The target is a DUF6285 domain-containing protein from Chloroflexota.

Target sequence: MYDRPTAQELIEAVRLHLEQAIIPAVKADRKLYFQTLVAINVLKIVEREMTLREDHLEAEWERMNTFIEGGSLFEFARTDQREDVLRLANRTLCQEIRQGKYDDDDHALFAHLKQTVMEQLEVANPRYLKKLAAEDTDPSRDAWHNR

Starting minibinder: FRLLESIEVYVEYLIRKYGPNVKYYEEYYYDDDDGGPYAVKVKIEVDDPDDPDVLPIDVVIVI

Backbone model:
Amino acid sequence: MYDRPTAQELIEAVRLHLEQAIIPAVKADRKLYFQTLVAINVLKIVEREMTLREDHLEAEWERMNTFIEGGSLFEFARTDQREDVLRLANRTLCQEIRQGKYDDDDHALFAHLKQTVMEQLEVANPRYLKKLAAEDTDPSRDAWHNR
Amino acid sequence: FRLLESIEVYVEYLIRKYGPNVKYYEEYYYDDDDGGPYAVKVKIEVDDPDDPDVLPIDVVIVI
């Protein structure tokens, strides 16, 4: 730990201020109240991003390396450049998918793509993931029904 | 922020696996003035729901 407060603690402090002081002060103004709720939600997204980003990039990289050939992708990735490397690799993967390279029922690719979407949902909208988990455990519902 | 990018790759895979019956759409939500949208709904539909492996996407993303 180098400095206090950290960037994460500063973002949290601003978000708490919006929740605790600003929301009550603007509650009678429907537009401003709603805009403040959106701002709070955006700050929460940033907080989760700061917490999860490095782990998500590394996990995606490790899975991606099984589909996009060349250990050089891993060797050339620096910490501050990993997102750009993954973006390029994903563009290549999209092109290969469109060309039919993975048409032969590739369960590993399917699992990888779902995992990446779920990781990004954990940042952007974790309530949606919780909703899906609750619906999957409902014994009165057909598990095959697309939700 | 990488959610929409990850969904794009996922949709391309679904289209290849399940064919043209995969639908992708976006719906933008606006407040009471004509400012830019504050959120987008993203939904993916697969017409044949007999595959339990499909991750359903019907989510609102705050912009």

All structures and outcomes here are computed predictions, untested by experiment.

## Trial 1: Leu3, Arg16 and Asp58

The starting binder, the first running best, receives three replacements: leucine 3 to arginine, arginine 16 to glutamine and aspartate 58 to glutamate. Leu3 rests against target Gln120 and Leu121, Arg16 engages target Ile97, Arg98 and Asp103, and the Asp58 backbone hydrogen-bonds to target Tyr128.

The variant's predicted binding is weaker than that of the running best. Arg3 finds no steady partner and Gln16 loses a salt bridge and hydrogen bonds, while Glu58 keeps its backbone bond. Either loss may contribute.

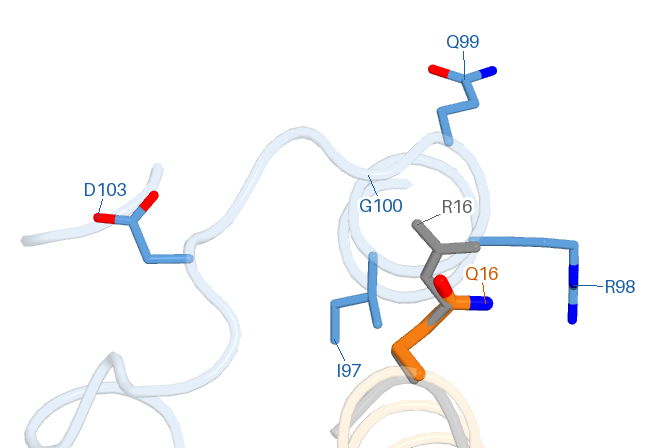
Arginine 16 to glutamine near target Ile97, Arg98 and Asp103, with the old side chain gray, the new orange and target residues blue. Throughout, dashed lines are the polar contacts of just the one model drawn; the description keeps to bonds found in a majority of the models.

## Trial 2: Leu55

The replacement is leucine 55 to methionine, in a loop touching target Lys114, Val117 and Met118. With methionine, predicted binding holds steady. Met55 keeps those partners and adds target Leu132, suggesting that another flexible, nonpolar side chain serves equally well. Ties, like losses, are not carried forward.

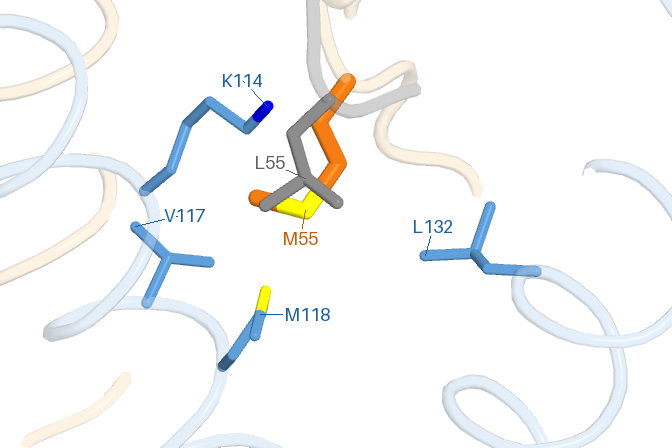
Leucine 55 to methionine beside target Lys114, Val117, Met118 and Leu132.

## Trial 3: Ile7, Asp51 and Asp58

This trial combines isoleucine 7 to valine, aspartate 51 to serine and aspartate 58 to glutamate. Helical Ile7 touches target Val117, Asp51 has no steady partner, and Asp58 bonds to target Tyr128.

The variant is dropped, as it is predicted to bind worse. The replaced positions keep their contacts, leaving the cause unclear, although binder Glu8 loses its salt bridge to target Arg98.

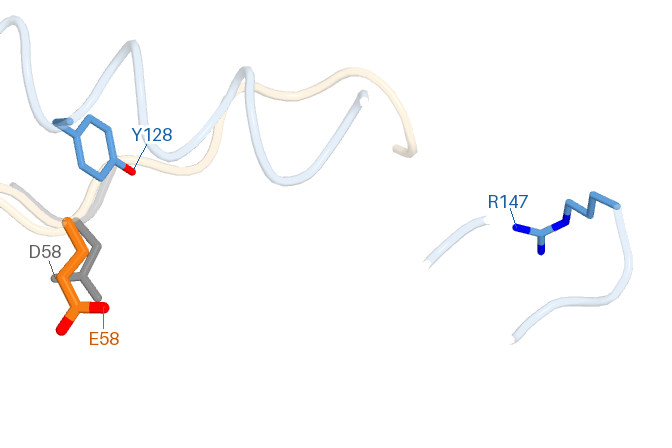
Aspartate 58 to glutamate near target Tyr128 and Arg147.

## Trial 4: Asp34

Aspartate 34 to asparagine neutralizes a loop residue with no lasting target contact. The variant seems, as modelled, to bind about as strongly as the running best. Asn34 is also unengaged, so this charge probably matters little.

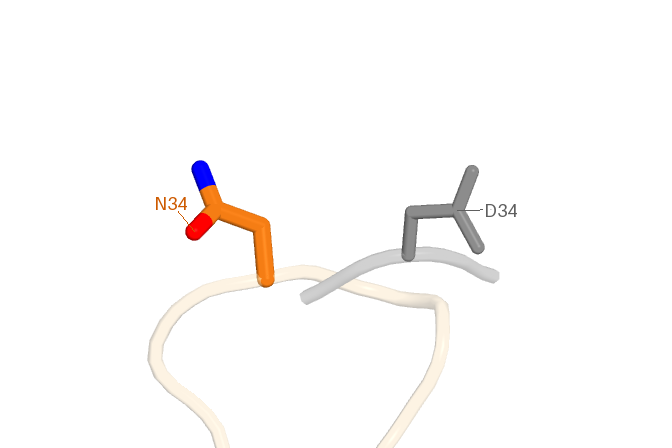
Aspartate 34 to asparagine, with the old binder laid onto the new pose.

## Trial 5: Tyr10

Tyrosine 10 to aspartate removes a helix ring lying against target Phe110, Lys114 and Val117. The replacement is worth a look because it greatly impairs predicted binding. The binder can no longer be placed reliably. A short carboxylate is presumably a poor cover for this largely nonpolar patch.

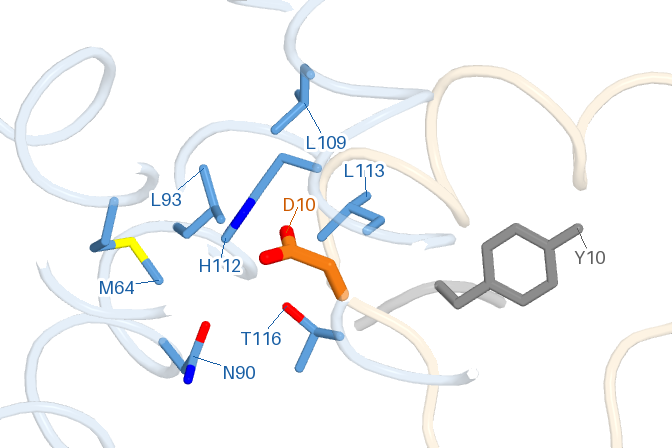
Tyrosine 10 to aspartate, laid onto the earlier pose, with target Leu93, Leu109 and Leu113.

## Trial 6: Arg2, Glu5 and Val9

The replacements are arginine 2 to tryptophan, glutamate 5 to methionine and valine 9 to tyrosine. Arg2 and Glu5 form salt bridges with target Glu60 and Arg87 respectively, while Val9 nestles against target Asn90, Leu93 and Leu113.

Predicted binding is far weaker than that of the running best, and no dependable arrangement emerges. Lost charge pairs and crowding at position 9 are plausible causes that cannot be separated here.

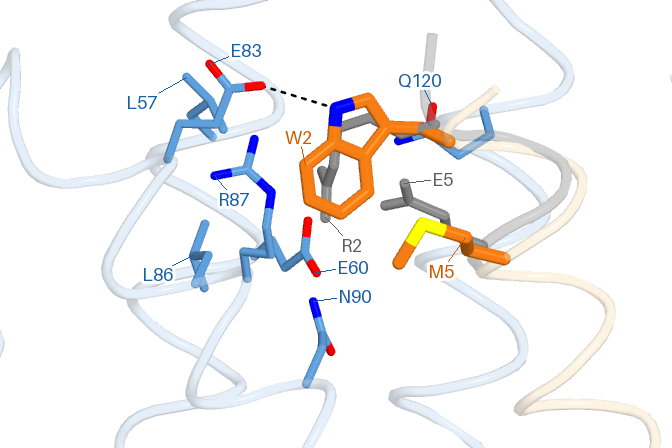
Arginine 2 to tryptophan and glutamate 5 to methionine, with target Glu60, Glu83 and Arg87.

## Trial 7: Tyr38

Tyrosine 38 to histidine alters a second-strand residue that grazes target Phe34. With histidine, predicted binding is essentially unchanged. His38 makes no steady contact, suggesting that the original touch contributes little.

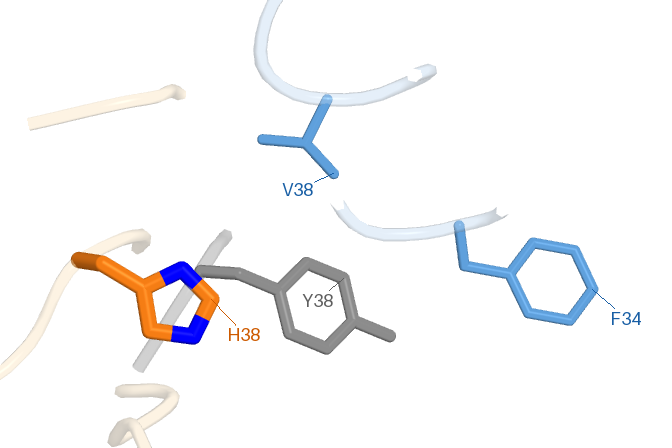
Tyrosine 38 to histidine near target Phe34 and Val38.

## Trial 8: Ile57

Isoleucine 57 to alanine shortens a loop residue whose backbone hydrogen-bonds to target Tyr128. The variant is dropped, with far worse predicted binding. That bond disappears, and binder Val59 leaves target Leu121. Since alanine offers the same backbone, the isoleucine side chain probably helps position this segment.

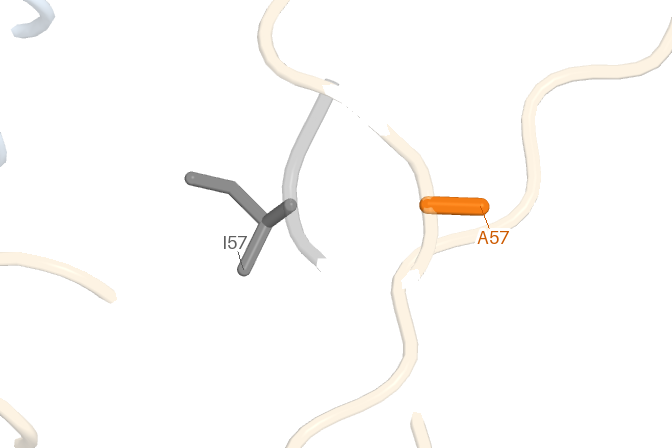
Isoleucine 57 to alanine, with the old binder laid onto the new pose.

## Trial 9: Phe1

Phenylalanine 1 to methionine changes the binder's first residue, which has no steady target partner. The variant seems, by prediction, to bind more strongly, and it becomes the running best. Met1 settles against target Val123 and Ala124, perhaps because a flexible chain reaches this nonpolar spot more easily than a ring.

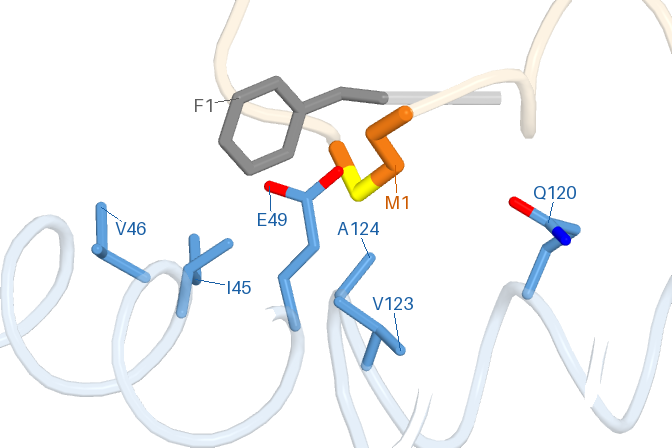
Phenylalanine 1 to methionine beside target Val123 and Ala124.

## Trial 10: Arg2, Glu12 and Tyr13

This trial combines arginine 2 to aspartate, glutamate 12 to aspartate and tyrosine 13 to methionine. Arg2 pairs with target Glu60 and Glu83, and Glu12 with target Arg98. Tyr13 covers target Ile97, Leu109, Phe110 and Leu113 and hydrogen-bonds to a target loop.

The set is notable for leaving predicted binding about level. Those salt bridges and hydrogen bonds vanish, but Met13 retains the nonpolar contacts. A new backbone bond from binder Met1 to target Gln120 may help compensate.

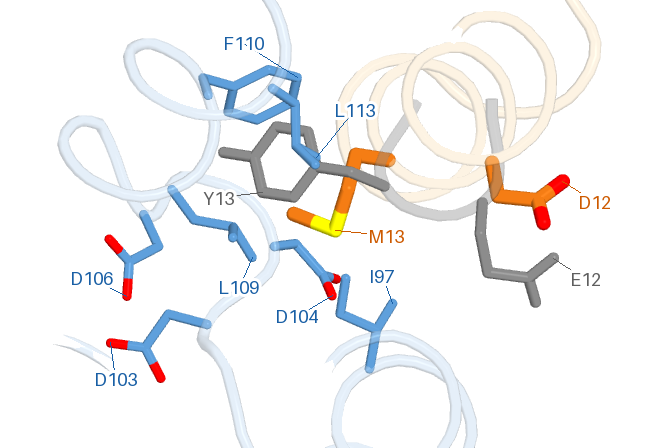
Tyrosine 13 to methionine and glutamate 12 to aspartate near target Ile97, Phe110 and Leu113.

## Trial 11: Val62

Valine 62 to tyrosine enlarges a third-strand residue touching target Ile45. The variant's computed binding is on par with that of the running best. Tyr62 meets target Val38 instead, apparently an even trade.

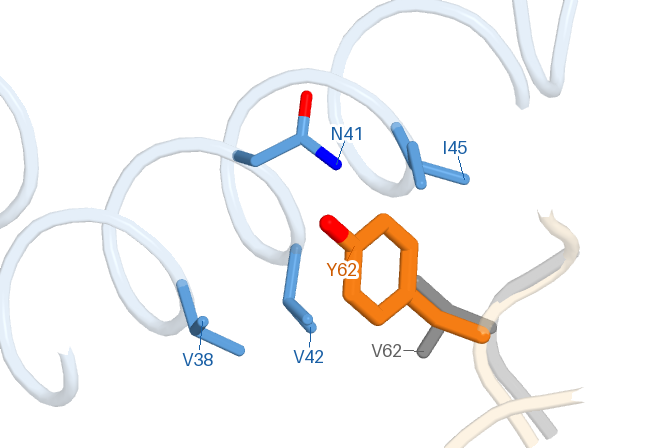
Valine 62 to tyrosine near target Val38 and Ile45.

## Trial 12: Lys17, Pro49 and Val62

Lysine 17 to arginine and proline 49 to aspartate accompany valine 62 to tyrosine. Helical Lys17 brushes target Asp104, Asp105 and Phe110, loop residue Pro49 has no steady partner, and Val62 touches target Ile45.

With these replacements, predicted binding improves, and all three join Met1 in the running best. Arg17 lies against target Phe110, Tyr62 meets target Val38 and Asn41, and Asp49 stays unengaged. Because Tyr62 alone is neutral, the gain probably involves the other replacements or the combination.

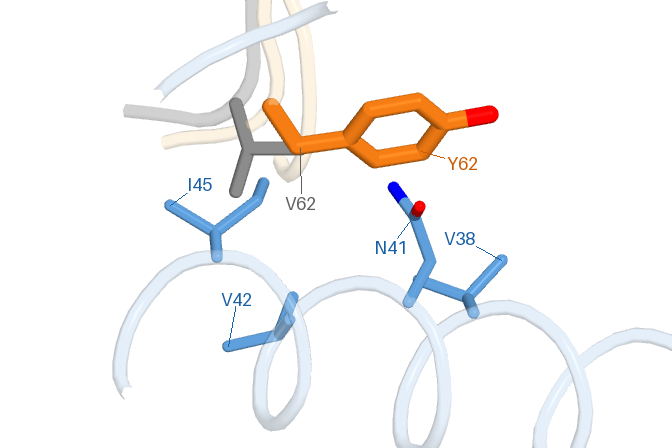
Valine 62 to tyrosine beside target Val38, Asn41 and Ile45.

## Trial 13: Glu8

Glutamate 8 to leucine removes a helix charge paired with target Arg98. The variant brings no predicted gain or loss. Leu8 has no lasting contact, so the bridge appears dispensable, perhaps because binder Glu12 also pairs with that arginine.

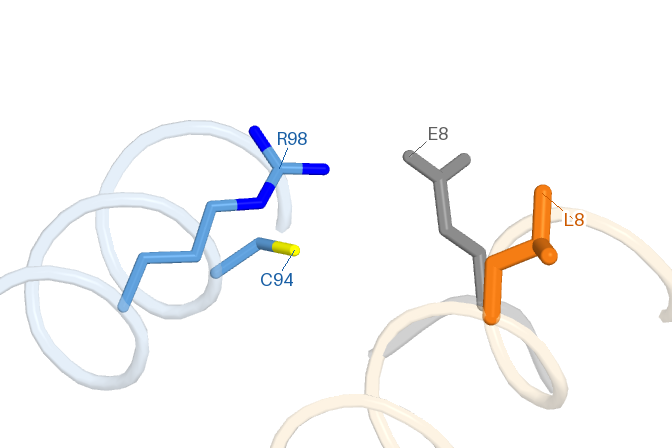
Glutamate 8 to leucine near target Cys94 and Arg98.

## Trial 14: Leu55

Leucine 55 to tyrosine revisits the loop contact with target Lys114, Val117 and Met118. The variant seems, as modelled, to bind less strongly than the running best. Tyr55 exchanges target Val117 for Leu132, and binder Ile57 loses its bond to target Tyr128. The rigid ring may displace a loop that accommodates methionine.

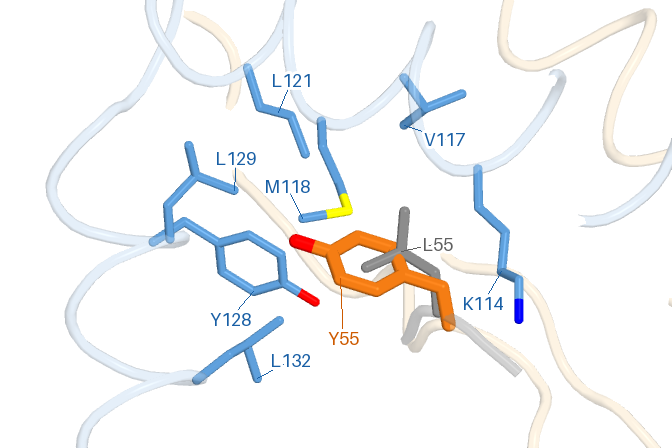
Leucine 55 to tyrosine among target Val117, Met118, Tyr128 and Leu132.

## Trial 15: Arg2, Arg17 and Asp32

The replacements are arginine 2 to valine, arginine 17 to asparagine and aspartate 32 to serine. Arg2 pairs with target Glu60, Arg17 touches target Phe110, and Asp32 has no steady partner.

The set merits attention because it impairs predicted binding. Val2 touches target Gln120, while Asn17 only skims target Tyr102 and Asp103. Losing the arginine contacts may matter, as may the lost hydrogen bonds from binder Leu3 and Ser6 to target Gln120.

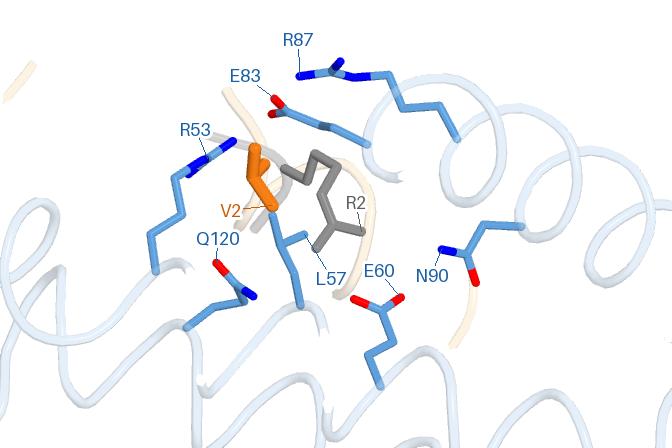
Arginine 2 to valine near target Glu60, Glu83 and Gln120.

## Trial 16: Asp32

Aspartate 32 to glutamate lengthens a loop residue lacking steady target contact. Predicted binding matches that of the running best. Glu32 just reaches target Lys31, probably too lightly to matter.

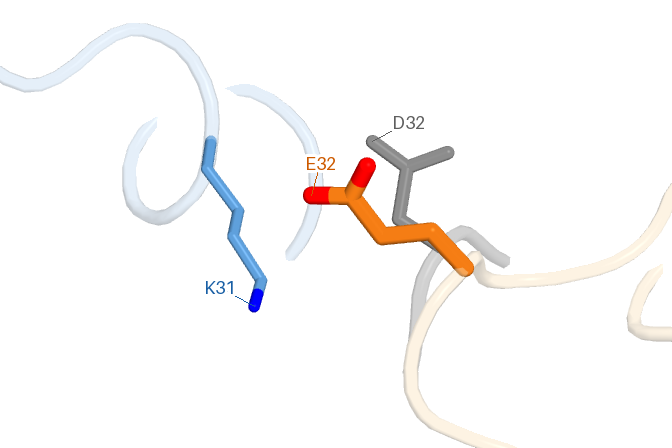
Aspartate 32 to glutamate near target Lys31.

## Trial 17: Glu8, Arg16 and Tyr62

This trial combines glutamate 8 to asparagine, arginine 16 to histidine and tyrosine 62 to leucine. Glu8 and Arg16 pair with target Arg98 and Asp104 respectively, and Tyr62 touches target Val38 and Asn41.

With these replacements, predicted binding weakens. Both salt bridges disappear, His16 stays against target Ile97, and Leu62 meets target Asn41 and Ile45. Since the Glu8 bridge appears dispensable, positions 16 and 62 are the likelier causes.

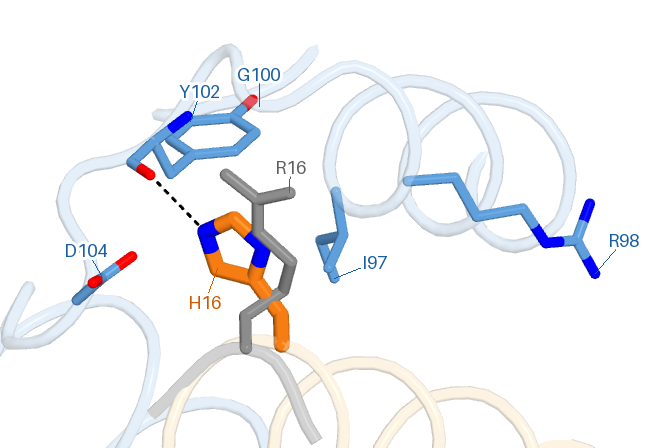
Arginine 16 to histidine near target Ile97 and Asp104.

## Trial 18: Asp34

Aspartate 34 to asparagine returns on the current running best, where Asp34 still has no target partner. The prediction is no gain, no loss. Asn34 likewise stays off the interface, which probably explains the tolerance.

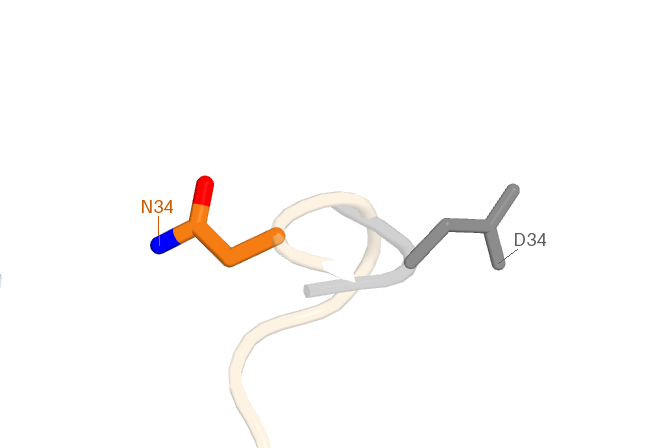
Aspartate 34 to asparagine, with the old binder superimposed on the new pose.

## Trial 19: Arg2, Tyr13 and Ile57

The replacements are arginine 2 to alanine, tyrosine 13 to methionine and isoleucine 57 to methionine. Arg2 pairs with target Glu60, Tyr13 hydrogen-bonds to the backbone of target Asp104 and Asp106, and Ile57 bonds to target Tyr128.

The variant seems, by prediction, to bind less strongly than the running best. These polar links all disappear, although Met13 keeps the nonpolar contacts and Met57 reaches target Val117 and Leu121. Trial 10 tolerates Met13 and the loss of Arg2, so suspicion falls on position 57, without proof.

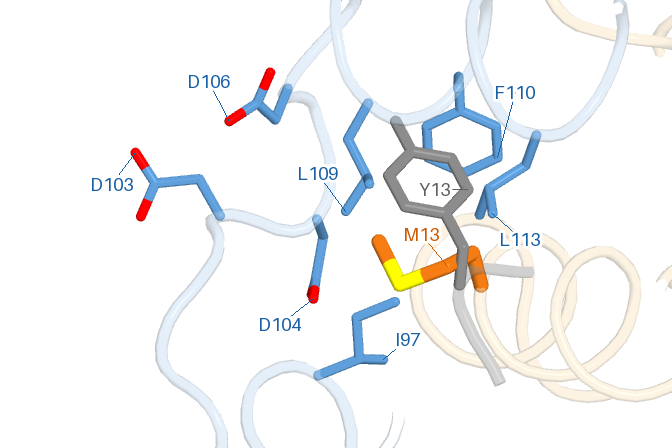
Tyrosine 13 to methionine near target Ile97, Leu109, Phe110 and Leu113.

## What the target wants

The best design overall comes from trial 12, carrying Met1, Arg17, Asp49 and Tyr62, and is predicted to bind better than the start.

Final sequence: MRLLESIEVYVEYLIRRYGPNVKYYEEYYYDDDDGGPYAVKVKIEVDDDDDPDVLPIDVVIYI

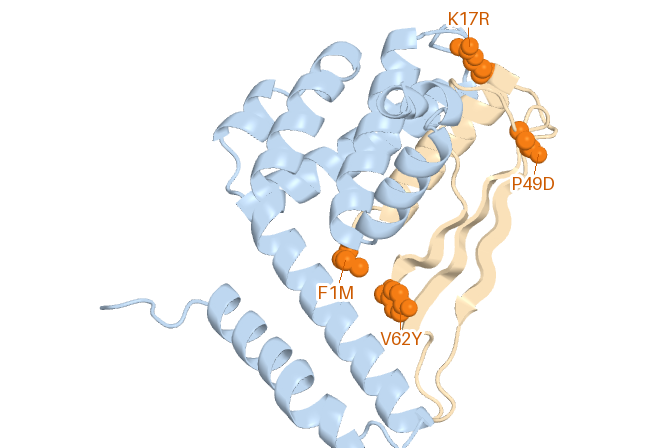
The final complex, with the target pale blue, the binder pale orange and changed side chains as orange spheres.

The predictions favor a binder helix presenting nonpolar surface at Leu3, Ile7, Val9, Tyr10 and Tyr13 to the target face around Phe110, Leu113, Val117 and Leu121. Beside it, they favor leucine or methionine at binder position 55 and isoleucine at 57, in a segment whose backbone bonds to target Tyr128 and Asn125. Methionine helps at position 1, while Arg17, Asp49 and Tyr62 are favored as a group.

Salt bridges appear unequal: those of binder Glu8 and Glu12 can be spared in the variants tried, whereas both sets that replace Arg16 fare worse. The predictions most clearly disfavor aspartate at position 10, alanine at 57 and the combined bulky replacements at 2, 5 and 9, with a smaller penalty for tyrosine at 55.